Q: The target is a peroxiredoxin from a Chloroflexota bacterium: MDRLVVVATSGDPATLAELAATCAAAVRAGTSVRVFFRDESIPSICKPSVARELAPGPVAAPEDLGLSDTSELGPESPVHAALDELSGSGDVRLFACSSSLYIWGVGGADLIPAISGVRGLVAFLAEDVAGAARVLTY

The starting design is a 74-residue minibinder: MEEDIYFILEEEIKKLVKFLAILLMQDPKDPNDKFIVKMIIKSLPRDIAFLKKKNGPNDDMVKEVEDVIDRYRR

Co-folded model of the target and the binder:
């Protein structure tokens, strides 16, 4: 009955880790959770190979810049693991914004398995935000 | 392809503007409805920037949406 709704717009790993921790705490308290990922958060919920191609502009890969160590882009490891665990932890649904996916040039198959589906913003606002017990933005 | 992206964004804009109009006529006091209004107003600039790139600044929908945003921000 009580529903926590979260809108994620940032791709920052620390921000997304905080989102996941907050949602997990809500699930432990018996709250249903709905998360809507849009804008700059989209690369962070894409499969690692896809996310690498979405890096800012036509900037060369790190190895092309003379970097001897490959810097792994972070969303693959702790954020993906946290979202995967969250998605299976209770009444949780993680959605990707359809218009954001189209703007980034990716589809549902490019997303990590933790993402329950793709939804439009209007549907999310009308169906999940309306009547929510609490709404948070990250 | 590109037509699909344009169609999807244009349809999103139409739905957002309609939803916004309904909410503003009701003068919402509920925090969730106020959040919805703010979210629509924040989303529209991204969508119309994309349409401007494809259709130019004189597009009728771009002009209509910019007018709506300006009135709300007043």
């Amino acid at each position: 009955m009580d529903r926590l709704v979260v809108v994620a717009t940032s791709g920052d790993p620390a921000t997304l880790a905080e989102l996941a921790a907050t949602c997990a705490a809500a699930v432990r308290a018996g709250t249903s959770v709905r998360v809507f990922f849009r804008d700059e958060s989209i690369p962070s919920i894409c499969k690692p190979s896809v996310a690498r191609e979405l890096a800012p502009g036509p900037v060369a890969a790190p190895e092309d810049l003379g970097l001897s160590d490959t810097s792994e882009l972070g969303p693959e490891s702790p954020v993906h693991a946290a979202l995967d665990e969250l998605s299976g932890s209770g009444d949780v649904r993680l959605f990707a914004c359809s218009s954001s996916l189209y703007i980034w040039g990716v589809g549902g198959a490019d997303l990590i398995p933790a993402i329950s589906g793709v939804r439009g913003l209007v549907a999310f606002l009308a169906e999940d935000v309306a009547g929510a017990a609490r709404v948070l933005t990250y | 392809m590109e037509e699909d992206i344009y169609f999807i964004l244009e349809e999103e804009i139409k739905k957002l503007v309609k939803f916004l109009a309904i909410l503003l006529m009701q003068d919402p006091k509920d925090p969730n409805d106020k959040f919805i209004v703010k979210m629509i107003i924040k989303s529209l600039p991204r969508d119309i920037a994309f349409l401007k790139k494809k259709n130019g600044p004189n597009d009728d929908m771009v002009k209509e949406v910019e007018d709506v945003i300006d009135r709300y921000r007043r």

Where do they meet?

A: Binder helix 1 lies against the target's S99, Y102, I103 and a hydrophobic stretch from L121 to A126. Helix 2 shares that stretch and reaches the target's V7, V129, V135 and charged loop residues R38 and D39. Every structure and binding outcome here is computed, and none is measured.

Q: Estimate whether I to F at binder position 36 improves, impairs or maintains binding.

A: It likely impairs binding severely. In helix 2, I36 rests against the target's L125, V129 and A130, and the variant cannot be placed with confidence. The ring may be too bulky there.

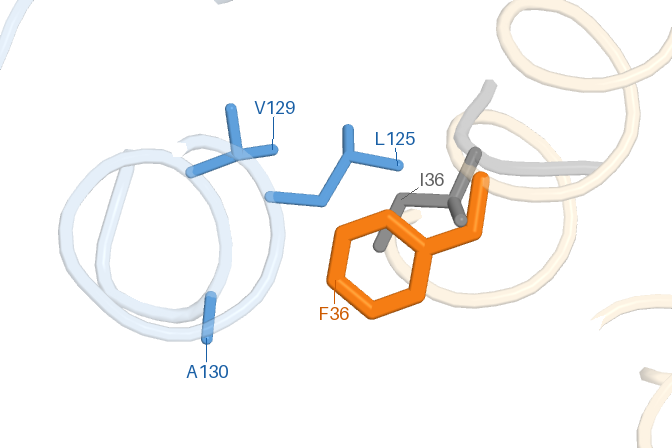
I to F at position 36 beside L125, V129 and A130, with the old side chain gray, the new one orange and target residues blue. The close-ups each come from a single predicted structure, whose polar contacts are dashed; the text goes by what most predictions agree on, which may be fewer bonds.

Q: Does the variant with E to Q at position 12 bind less well than the running best?

A: Yes, it is predicted to bind less well. E12, in helix 1, hydrogen-bonds to the target's S99, while the variant has no reliable pose. A neutral amide may be a poorer acceptor than the carboxylate.

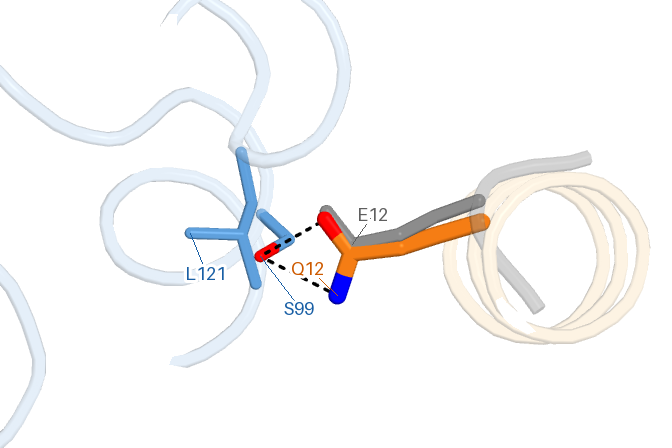
E to Q at position 12, with the target's S99 and L121.

Q: Is G to R at position 56 better, worse or the same for binding?

A: Better, by prediction, and it becomes the running best. Neither residue at this loop position steadily touches the target, so direct contacts don't explain the gain. Elsewhere, the binder's E12 trades the target's S99 for backbone hydrogen bonds to L121 and V122, and the binder's R46 loses its bonds to S99 and S100.

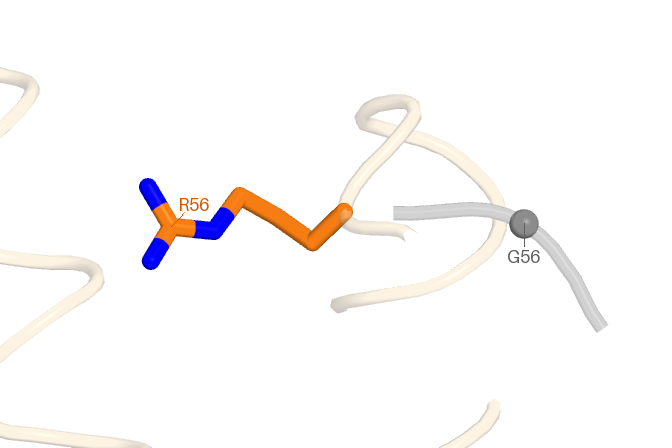
G to R at position 56, with the old binder laid onto the new pose and no target residue close enough to draw.

Q: Predict the consequence of L to M at position 9 for target engagement.

A: Probably stronger engagement, so M9 is carried forward. In helix 1, L9 touches the target's S99, whereas methionine reaches Y102. Its longer, flexible chain may fit the aromatic ring better. The binder's N32 also gains contact with the target's V129.

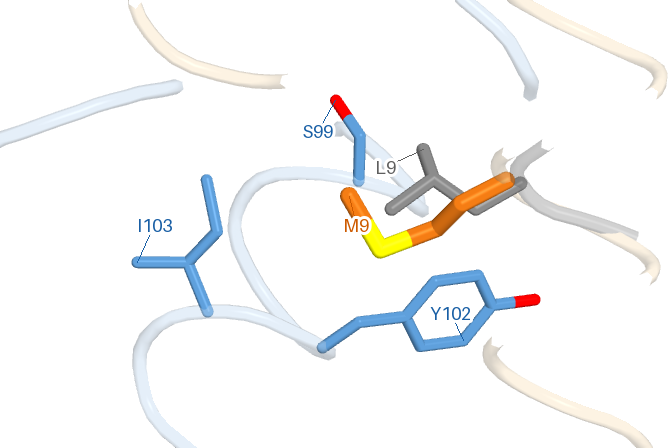
L to M at position 9, with the target's S99, Y102 and I103.

Q: Does F to H at position 50 leave binding unchanged?

A: No, predicted binding goes down. Both rings sit against the target's I103 from helix 2, but the more polar histidine is presumably a poorer partner for that hydrocarbon side chain.

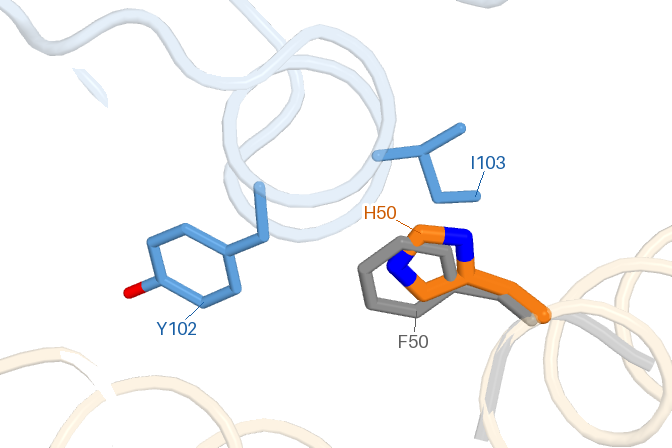
F to H at position 50, with the target's Y102 and I103.

Q: What is your estimate for I to N at position 5 together with I to T at position 36?

A: The pair likely improves binding, and both join the running best. N5, in helix 1, keeps the contact with the target's Y102. The smaller T36 still touches the target's L125 but leaves V129. The binder's M9 and R46 gain contact with the target's S99. Neither mutation can be credited alone.

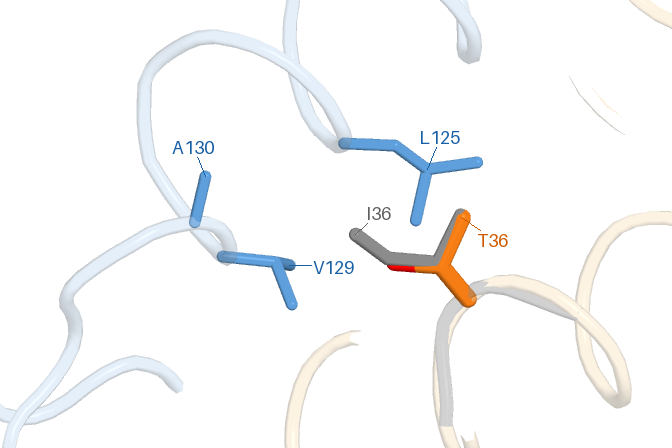
I to T at position 36, with the target's L125, V129 and A130.

Q: With I to K at position 40 and R to H at position 46, does the variant bind less well?

A: Yes, far less well in the prediction. In helix 2, I40 covers the target's L125, while R46 forms a salt bridge with D39, hydrogen-bonds to S99 and S100 and touches I103. No trustworthy pose emerges for the variant. Charge beside a leucine, histidine's shorter reach, or both could be responsible.

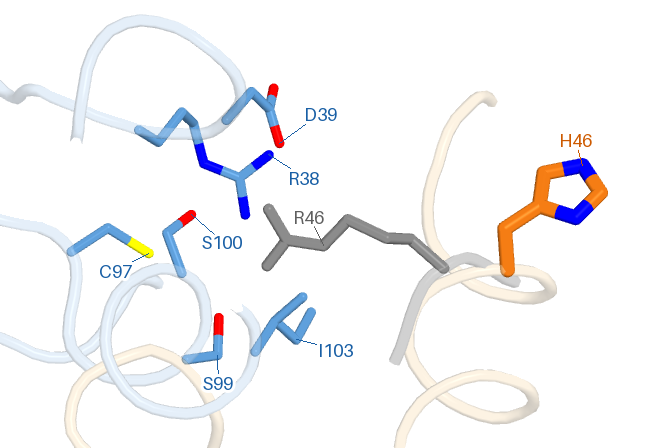
R to H at position 46, laid onto the earlier design's pose, with target residues including R38, D39, S99 and S100.

Q: Is F to I at position 19 plus F to Q at position 35 better, worse or the same?

A: Much worse, as modelled. In helix 1, position 19 shifts from the target's A126 to V122. In helix 2, F35 covers the target's V7, V129 and V135; glutamine keeps only V135 and adds a hydrogen bond to T137. That bond may be poor compensation for lost hydrophobic packing, though either mutation could contribute.

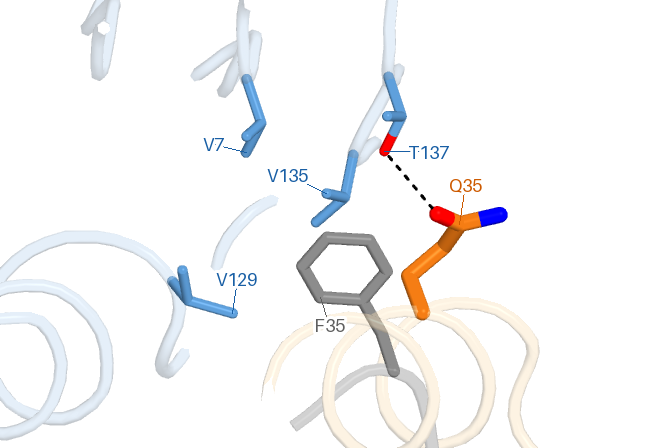
F to Q at position 35, with the target's V7, V129, V135 and T137.

Q: Predict how M to Q at position 39 affects engagement.

A: Probably much weaker engagement. M39, in helix 2, lies against the target's R38 and L125, and the variant's placement is uncertain. Glutamine is similar in length, which suggests that methionine's nonpolar character matters.

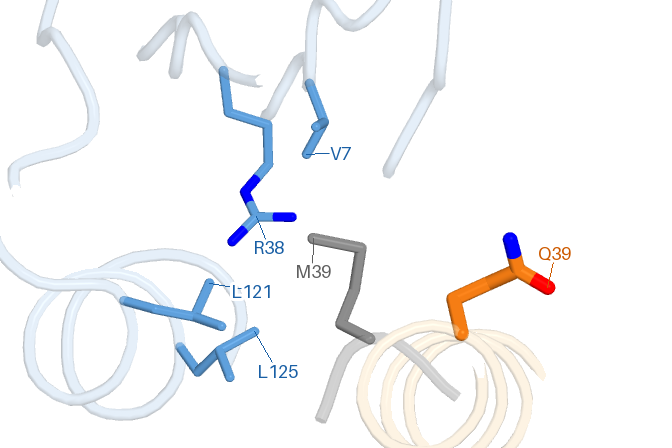
M to Q at position 39, laid onto the earlier design's pose, with the target's V7, R38, L121 and L125.

Q: Is binding unchanged by L to V at position 16?

A: No, computed binding falls sharply. From helix 1, L16 spans the target's L121 and V122, but valine reaches only V122. The binder's E12 and K15 also stop packing against V122, and its M39 leaves the target's L125. The shorter side chain seems to underfill this patch.

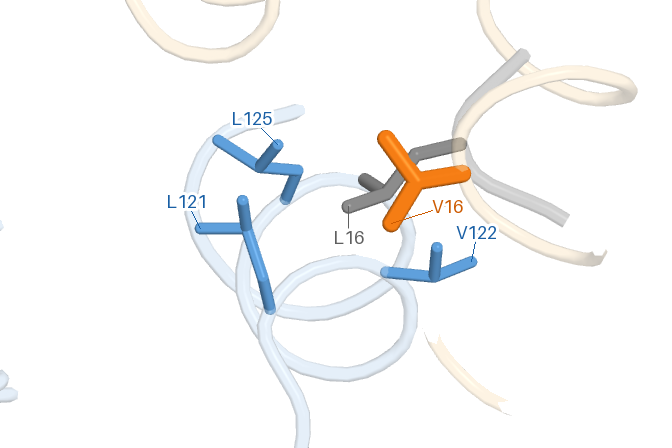
L to V at position 16, with the target's L121, V122 and L125.

Q: Estimate the effect of S to D at position 43.

A: It likely maintains binding, and the running best keeps serine. This helix 2 position exchanges a hydrogen bond to the target's R38 for a salt bridge, and adds contact with L121. The cost of stripping water from aspartate may cancel the benefit.

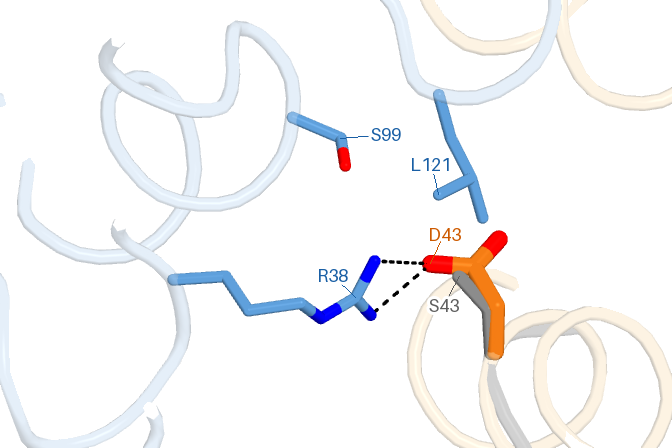
S to D at position 43, with the target's R38, S99 and L121.

Q: Now that the design carries N5 and T36, does F to H at position 50 make it bind less well?

A: Yes, the predicted loss is large. Histidine touches the target's Y102 as well as I103, but the binder's R46 loses its contacts with S99, S100 and I103. Phenylalanine may help hold that neighboring arginine in place.

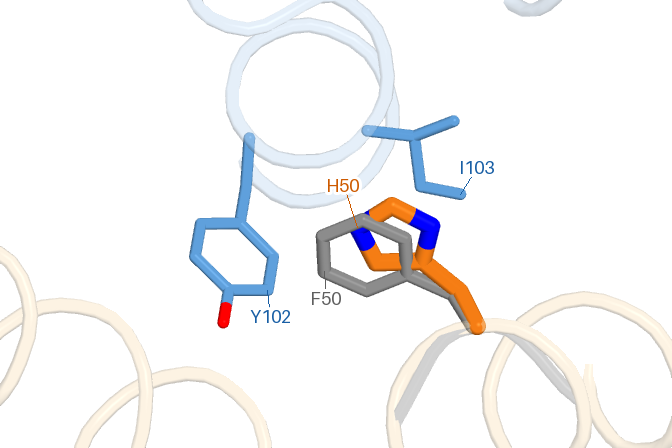
F to H at position 50, with the target's Y102 and I103.

Q: Is Q to N at position 26 with M to Q at position 39 better, worse or the same?

A: Worse, by prediction. Position 26, in helix 1, has no lasting target contact either way. Q39 keeps the target's L125 and trades R38 for V7, plausibly an unfavorable setting for an amide. The contacts don't explain why the loss is milder than with Q39 alone.

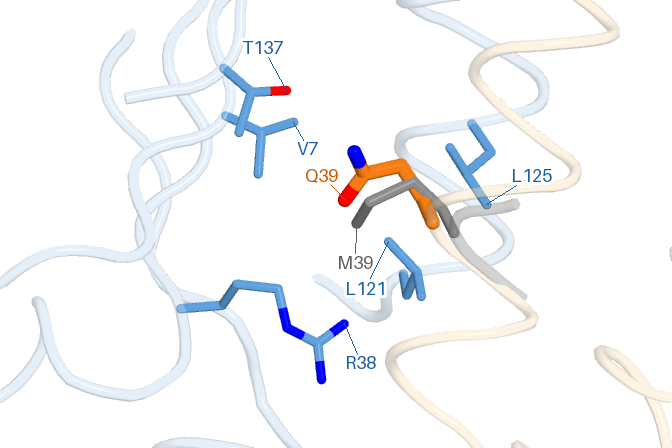
M to Q at position 39, with target residues including V7, R38 and L125.

Q: Predict the consequence of R to K at position 46 with D to Y at position 47.

A: Probably weaker engagement. K46 retains the salt bridge to the target's D39 but loses S99, S100 and I103. Next along helix 2, D47 only grazes the target's S99 and I103, whereas tyrosine packs against both and hydrogen-bonds to R38. Those gains may not replace arginine's network of bonds, though the two effects can't be separated.

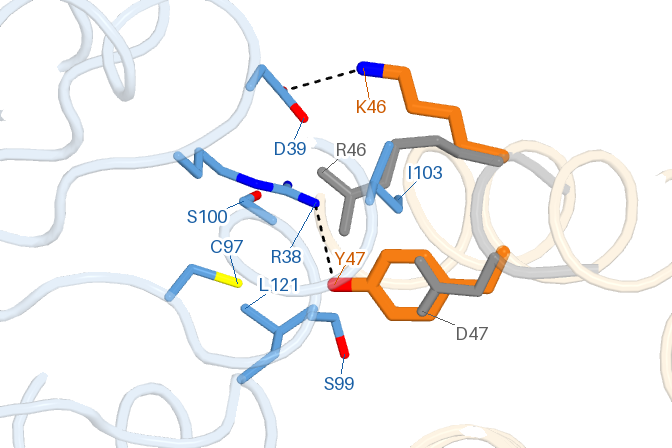
R to K at position 46 and D to Y at position 47, with target residues including R38, D39, S99 and I103.

Q: Do R to A at position 46 and F to M at position 50 leave binding unchanged?

A: No, modelled binding drops steeply. A46 has no steady target contact, while M50 still meets the target's I103. The binder's I8 also loses the target's Y102, and its S43 loses R38. Removing arginine is a plausible cause, but methionine may contribute.

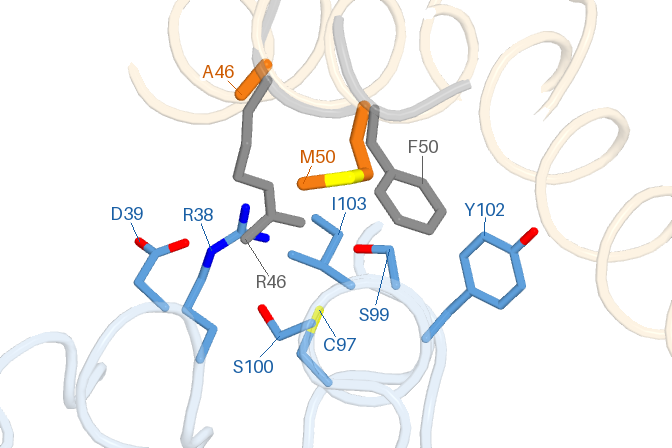
R to A at position 46 and F to M at position 50, with target residues including D39, S99, S100 and I103.

Q: Estimate whether E to D at position 12 with F to Y at position 35 improves, impairs or maintains binding.

A: The pair likely impairs it. D12 hydrogen-bonds to the target's S98 instead of the L121 and V122 backbone, perhaps because it is shorter. Y35 keeps the target's V7 and V135 and bonds to T137, but loses V129. Either change could be costly.

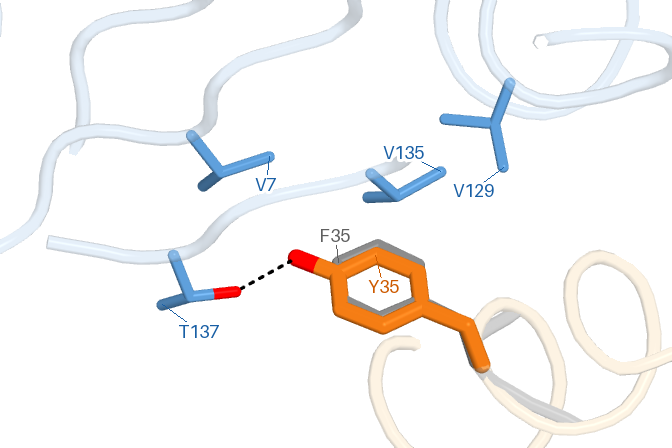
F to Y at position 35, with the target's V7, V129, V135 and T137.

Q: With N to W at position 32 and R to M at position 46, does the variant bind less well?

A: Yes, it is expected to bind far less well. N32, in helix 2, hydrogen-bonds to the target's backbone at V129 and A132, whereas tryptophan merely rests on A132. M46 touches the target's D39 but cannot form a salt bridge. Polar anchors disappear at both positions, and both losses may matter.

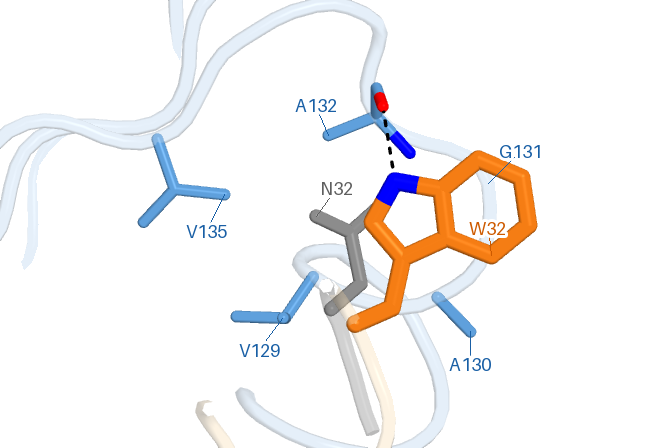
N to W at position 32, with target residues including V129, A132 and V135.

Q: Which design is best overall?

A: The one combining I to N at position 5, L to M at 9, I to T at 36 and G to R at 56. Its predicted binding is far better than the starting design's, and its interface is modelled with confidence.

Its sequence is: MEEDNYFIMEEEIKKLVKFLAILLMQDPKDPNDKFTVKMIIKSLPRDIAFLKKKNRPNDDMVKEVEDVIDRYRR

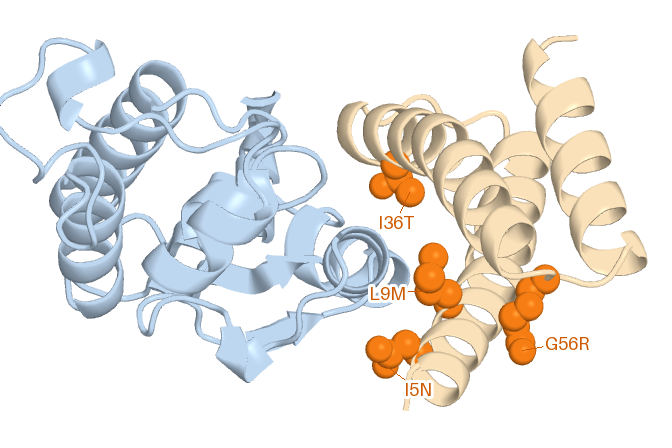
The whole final complex, with the target pale blue, the binder pale orange and side chains that differ from the start as orange spheres.

Q: What does this target want from a binder?

A: The predictions favor substantial nonpolar side chains: binder L16 on the target's L121 and V122, M39 on L125, F50 on I103, and M9 beside Y102. The binder's F35 on the target's valines, F19 on A126 and I40 on L125 also look valuable, though their evidence comes from paired mutations.

Around that packing, they favor polar anchors: binder E12 and N32 bonding to the target's backbone, and R46 linking the target's D39, S99 and S100. Paired mutations again supply the evidence for N32 and R46. Binder position 43 accepts serine or aspartate facing the target's R38.

They argue against a bulky ring at binder position 36, a shorter side chain at 16, polar replacements at 39 or 50, and removing the charge at 12. A new salt bridge or hydrogen bond does not by itself ensure better predicted binding.